Nanobody variants against a Micrarchaeota phosphoribosyltransferase

A tryptophan on a beta strand, its broad ring surrounded by a mix of charged, polar and hydrophobic neighbours, was the landmark of this site on a phosphoribosyltransferase from a Micrarchaeota archaeon. All structures and binding effects described here were predicted by computer, and none was measured in a laboratory.

Target sequence: MKLLSISWADNAKLCEGLASTISSSGFRPDMIVGISRGGLVPARILSDILGVRELFTIRVSFYTGVGKTATAPKIVQPLVERLEGKRVLLVDDVSDTGKSLIVAKEHLENMGAREVKVATLHFKPHSKFRPDFFVSKTDAWLVYPWEKHESAKELGKKVSEL

Starting nanobody: EVQLVESGGGLVKPGGSLRLSCAASGFRLEDRRMFWFRQAPGKEREFVSAIKPAWTILYADSVKGRFTISRDNAKNSLYLQMNSLRAEDTAVYYCVTKRPGDPLLGMYWGQGTLVTVSS

Folding the sequences together gives this model.
Amino acid sequence: MKLLSISWADNAKLCEGLASTISSSGFRPDMIVGISRGGLVPARILSDILGVRELFTIRVSFYTGVGKTATAPKIVQPLVERLEGKRVLLVDDVSDTGKSLIVAKEHLENMGAREVKVATLHFKPHSKFRPDFFVSKTDAWLVYPWEKHESAKELGKKVSEL
Amino acid sequence: EVQLVESGGGLVKPGGSLRLSCAASGFRLEDRRMFWFRQAPGKEREFVSAIKPAWTILYADSVKGRFTISRDNAKNSLYLQMNSLRAEDTAVYYCVTKRPGDPLLGMYWGQGTLVTVSS
């Protein structure tokens, strides 16, 4: 099991590859929705490459009630745009547990989206949700360039070591 | 309230093995990033190992190949199997998680369990 630190240059290559995969599939989204926070950077880059100006965000939060209650995902910042007839590209950085992606996709479908397809940079073997598009499958401990400070704190490392 | 209670520490000879346990309450261990840290006398706290909800595992280079992190979701418990122990593994070992509800609030630490590796 390895730590994989992704540079900004690596991230650019991953996003180009993801865009190519999406284009090659024939899927032509009308809008892109990024899941805050991990999806924000990939979604912005895909908006540029794919030429999709309609870019929005949603936020999924997880919290546990007191005691033994299970952690429940909840849309805490929903999309308010009209989705009827829209083909939506839902974007996150990685499908890790898959739980936020499941909830977010269901939310967009309930809002009337004609079609929702999911794109991530990475896909984890144990995830409950396989994206429609991803660049690589990995079980490495990922550190994306936009989370180096948080990851350094979690791992007891200096930012310069990531 | 979140609680993390470590156990299984003790005195062991070099080359020996110990299994540390961490009983978690107040949250589902399978929903959180879980960590083992250690602190040797006179030294700073040091990362040992971590496991994510999606089973991604990371080890410090100093313990890789000798230590194995695992969890039992049914018992809501985290484990650290420590093999081929060395004198430099002597430390207080802590079970750690991120605080629930807000990822910016920092880490929850258990009380620790002492591991002494000595002849």

Numbering runs sequentially along each chain, not by an antibody scheme. In the starting model that tryptophan, Trp141, touched the binder's Arg33 and Phe35 in CDR1 and Ala50, Lys52, Thr56 and Leu58 in CDR2. The target's Asp96, Lys99 and Glu154 formed salt bridges with the nanobody. Each candidate was made from the parent, meaning the best design up to that point.

1. L58R in CDR2, together with L104M in CDR3, ranked far worse than the starting design. Binder Leu58 had rested against the target's Lys2, Leu3, Trp141 and Leu155, whereas binder Leu104 only grazed target Glu150. The candidate could not be placed reliably on the target. A charge in a largely hydrophobic patch was the likelier culprit, although the two mutations were not separated.

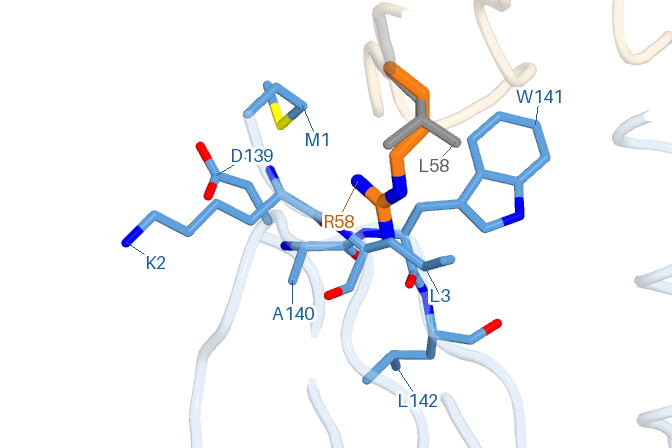
L58R laid onto the parent's pose, with the old side chain gray, the new one orange and target residues, including Lys2, Leu3 and Trp141, blue. Here and below, any dashes link polar atoms that lie close in one sampled model; the description keeps to bonds found in a majority of the models.

2. With A54S in CDR2, computed binding went up sharply, and this candidate became the parent. The alanine had sat against the target's Asp96 and Thr97. Serine kept those contacts and added a hydrogen bond to Asp96, while binder Pro103 came into contact with target Glu150. The hydroxyl probably helped by giving the carboxylate a partner at little cost in space.

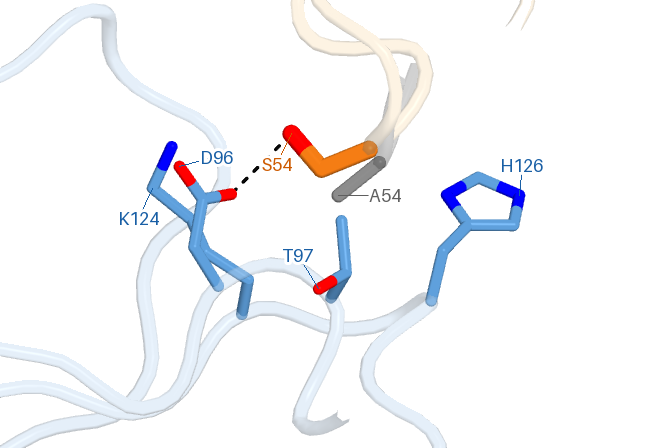
A54S beside target Asp96, Thr97, Lys124 and His126.

3. Pairing R28Y in CDR1 with L58Y gave a candidate that underperformed the parent in silico. Binder Arg28 had hydrogen bonded to the backbone of target Thr69 and leaned on Thr69 and Ala70; its replacement lay against target Thr71 instead. Binder Tyr58 lost touch with target Lys2 and hydrogen bonded to target Lys157. Either rearrangement could have caused the drop.

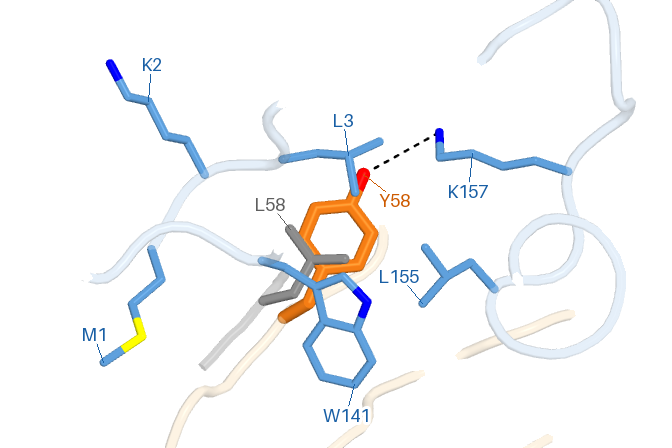
L58Y among target Leu3, Trp141, Leu155 and Lys157.

4. L58D sent computed binding far down. The leucine's packing against target Leu3, Trp141 and Leu155 gave way to a model with no trustworthy binding orientation. Aspartate is shorter than leucine and costly to strip of water, so it was presumably a poor match for these nonpolar neighbours.

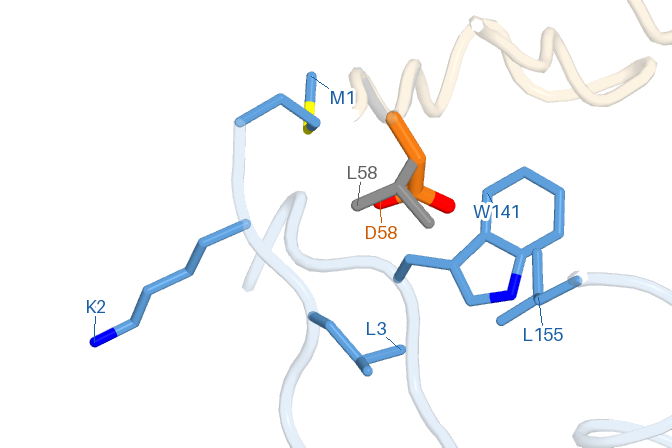
L58D overlaid on the parent's pose, near target Leu3, Trp141 and Leu155.

5. The candidate carrying F27W in CDR1 and L58F ranked far worse. Binder Phe27 had made no consistent contact, and tryptophan there only brushed target Lys68 and Thr69. Binder Phe58 traded target Leu155 for Lys157, and binder Met107 picked up target Glu154. A flat ring may have fitted less well than branched leucine, but the added bulk at position 27 could also have contributed.

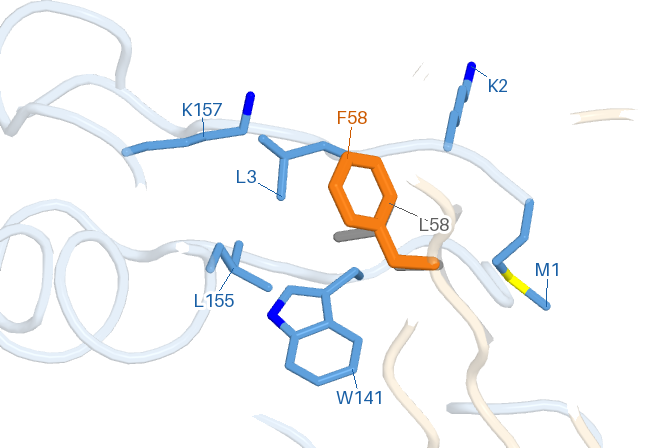
L58F with target Lys2, Leu3, Trp141, Leu155 and Lys157.

6. R32W in CDR1 outperformed the parent in silico and was carried forward. Arginine had scarcely reached target Thr64, whereas tryptophan hydrogen bonded to target Thr71. Binder Pro100 settled against target Phe62 and Thr71, and binder Thr56 gained a hydrogen bond to target Asp139, although binder Asp31 gave up a hydrogen bond to Thr71. The rigid indole may have seated this part of the interface better than a flexible arginine did.

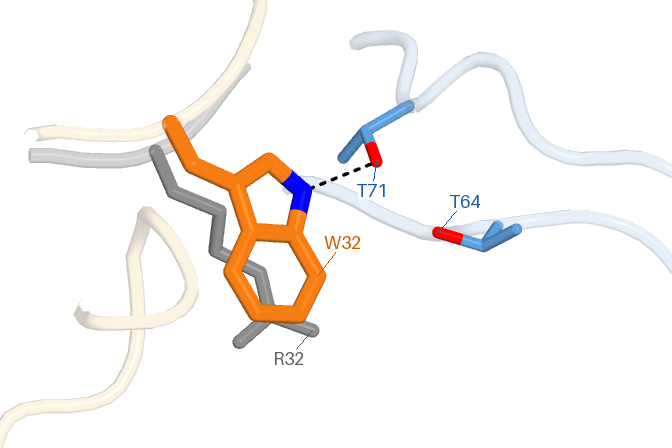
R32W next to target Thr64 and Thr71.

7. G106R in CDR3 left computed binding essentially unchanged, so the parent stayed. Neither glycine nor arginine held a lasting contact with the target, which likely explained the indifference. Elsewhere, binder Leu105 met target Glu150 and binder Ser54 drew away from target Thr97.

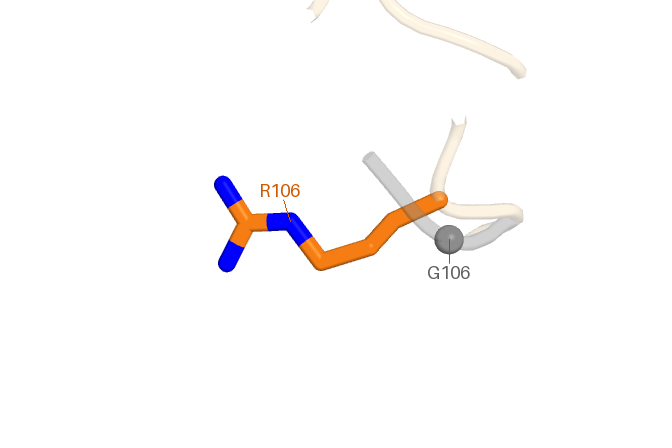
G106R, with no target residue near enough to be drawn.

8. After D31A in CDR1, computed binding went down. The aspartate had formed a salt bridge with target Lys99 and a hydrogen bond to the backbone of target Thr71; alanine merely touched Thr71. The binder also lost the Trp32 bond to target Thr71, the Thr56 bond to target Asp139 and the Arg28 contact with target Ala70. The carboxylate appeared to anchor CDR1 in a way a methyl group could not.

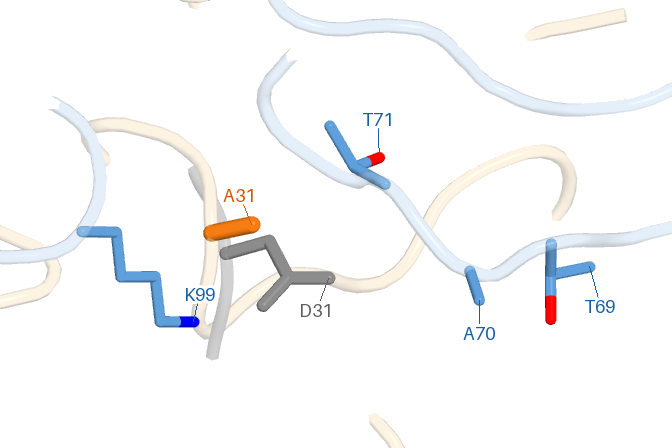
D31A facing target Thr69, Ala70, Thr71 and Lys99.

9. T56Y in CDR2 underperformed in silico by a wide margin. Threonine had hydrogen bonded to target Lys124 and Asp139 while resting on Trp141. The tyrosine candidate gave no dependable pose, so its contacts could not be read. Tyrosine also has a hydroxyl, but at the far end of a large ring that probably found no room here.

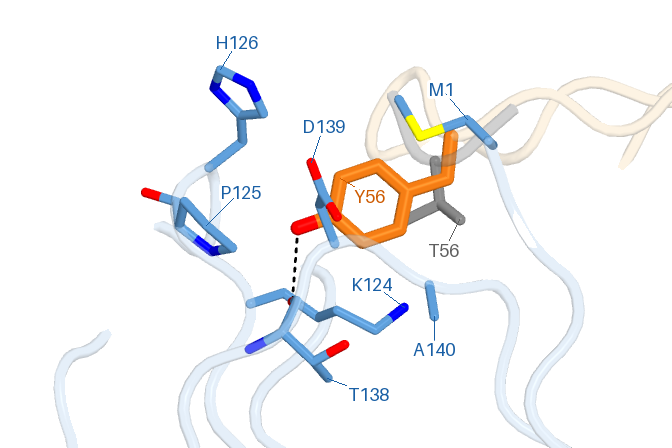
T56Y superimposed on the parent's pose, near target Lys124, His126 and Asp139.

10. R28L in CDR1 plus A50G in CDR2 ranked about level with the parent and was not kept. Binder Leu28 preserved the hydrogen bond to target Thr69, which ran between backbones and so needed no arginine, and it removed a positive charge near target Lys99. Binder Gly50 nearly lost contact with target Trp141, while binder Phe35 moved against that ring. The mutations may each have been neutral, or may have cancelled out.

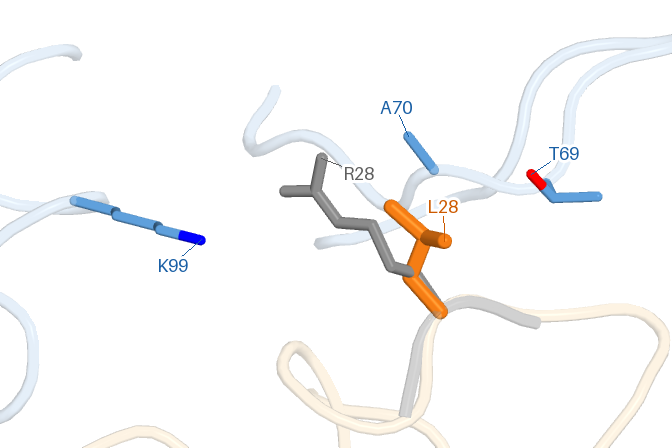
R28L alongside target Thr69, Ala70 and Lys99.

11. L58Y, this time alone, ranked far worse. As in candidate 3, the tyrosine touched the target's Leu3, Trp141 and Leu155, bonded to Lys157 and left Lys2. Binder Thr56 also lost its bond to target Asp139. The new hydrogen bond evidently did not compensate, which suggested that this patch preferred the size and shape of leucine.

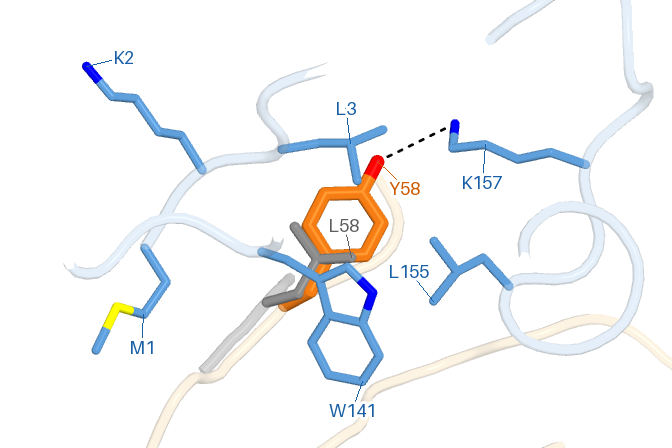
L58Y surrounded by target Lys2, Leu3, Trp141, Leu155 and Lys157.

12. D31N lowered computed binding. Asparagine replaced the salt bridge to target Lys99 with a hydrogen bond and lost the contacts with target Thr71, and binder Thr56 again let go of target Asp139. Since asparagine is nearly the shape of aspartate, this result and D31A together pointed to the negative charge as the useful feature.

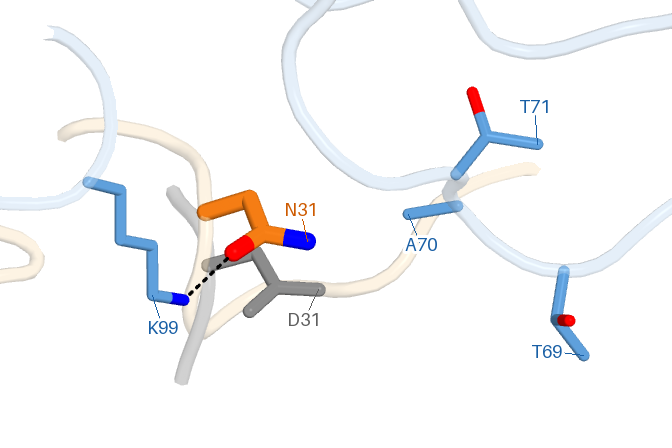
D31N near target Thr71 and Lys99.

13. The F27T candidate underperformed the parent in silico. Binder Phe27 had only skimmed target Thr69, and threonine made no stable contact, so direct interactions explained little. However, the binder lost the Arg28 backbone bond to target Thr69, along with the Trp32 bond and Pro100 packing at target Thr71. The phenylalanine may have supported the shape of CDR1 from within.

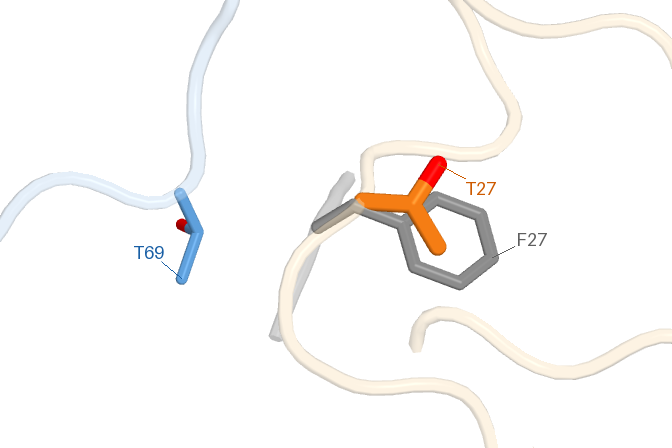
F27T with target Thr69.

14. K98R and R99N, both in CDR3, together ranked better and gave the new parent. Binder Arg98 kept the salt bridge that lysine had made with target Glu154, and binder Asn99 dropped a marginal contact with target Thr64. Binder Leu105 gained packing against target Glu150, while binder Pro100 left target Thr71. Arginine's broad guanidinium group may have suited the glutamate better, but the contacts gave no clear explanation and neither mutation could be credited alone.

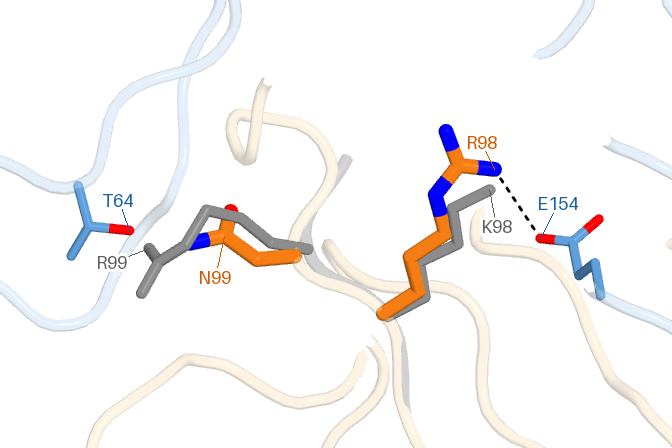
K98R and R99N with target Thr64 and Glu154.

15. Computed binding fell with P100M in CDR3. Proline had lain against target Phe62, whereas methionine only just reached target Glu154. Binder Asp31 and Trp32 both lost their hydrogen bonds to target Thr71, although binder Arg28 moved clear of the like charge on target Lys99. Proline's constrained backbone may have held CDR3 in a shape that also supported CDR1.

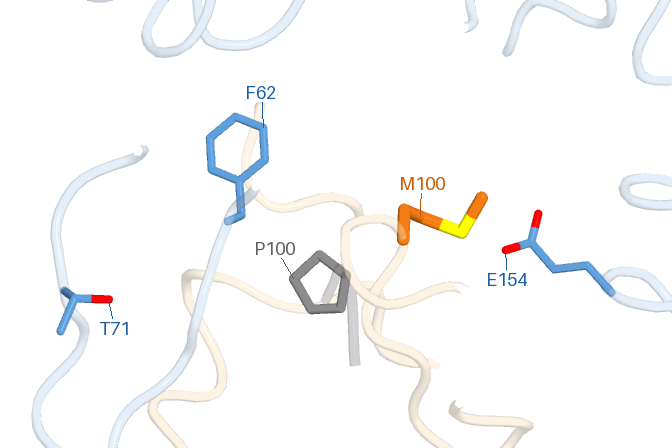
P100M with target Phe62, Thr71 and Glu154.

The best design overall was candidate 14, carrying R32W, A54S, K98R and R99N. It ranked far better than the starting nanobody, and its interface was predicted with confidence.

Final nanobody: EVQLVESGGGLVKPGGSLRLSCAASGFRLEDWRMFWFRQAPGKEREFVSAIKPSWTILYADSVKGRFTISRDNAKNSLYLQMNSLRAEDTAVYYCVTRNPGDPLLGMYWGQGTLVTVSS

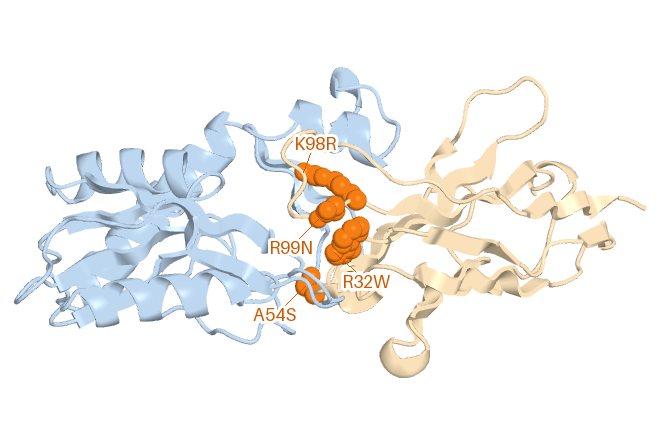
The whole final complex, with the target pale blue, the binder pale orange and the side chains that differ from the start as orange spheres.

Taken together, the predictions favored a binder that covered target Trp141 closely and matched the polar groups around it. In CDR2, that meant leucine at position 58 against target Leu3, Trp141 and Leu155, a compact threonine at 56 bonding to target Lys124 and Asp139, and serine at 54 bonding to target Asp96. In CDR1, they favored a negative charge at 31 for target Lys99, tryptophan at 32 for target Thr71, and phenylalanine at 27, probably as a loop support. In CDR3, the preferred design had proline at 100 against target Phe62 and a positive charge at 98 facing target Glu154, with Arg98 and Asn99 ranking best as a pair.

The salt bridges from binder Arg33 to target Glu154 and from binder Lys52 to target Asp96 also belonged to the final interface, as did the packing of framework Phe37 and Phe47 on target Leu155, but these positions were never varied. The predictions argued against charged or aromatic side chains at binder position 58, a bulky ring at 56, a neutral residue at 31, and giving up Phe27 or Pro100.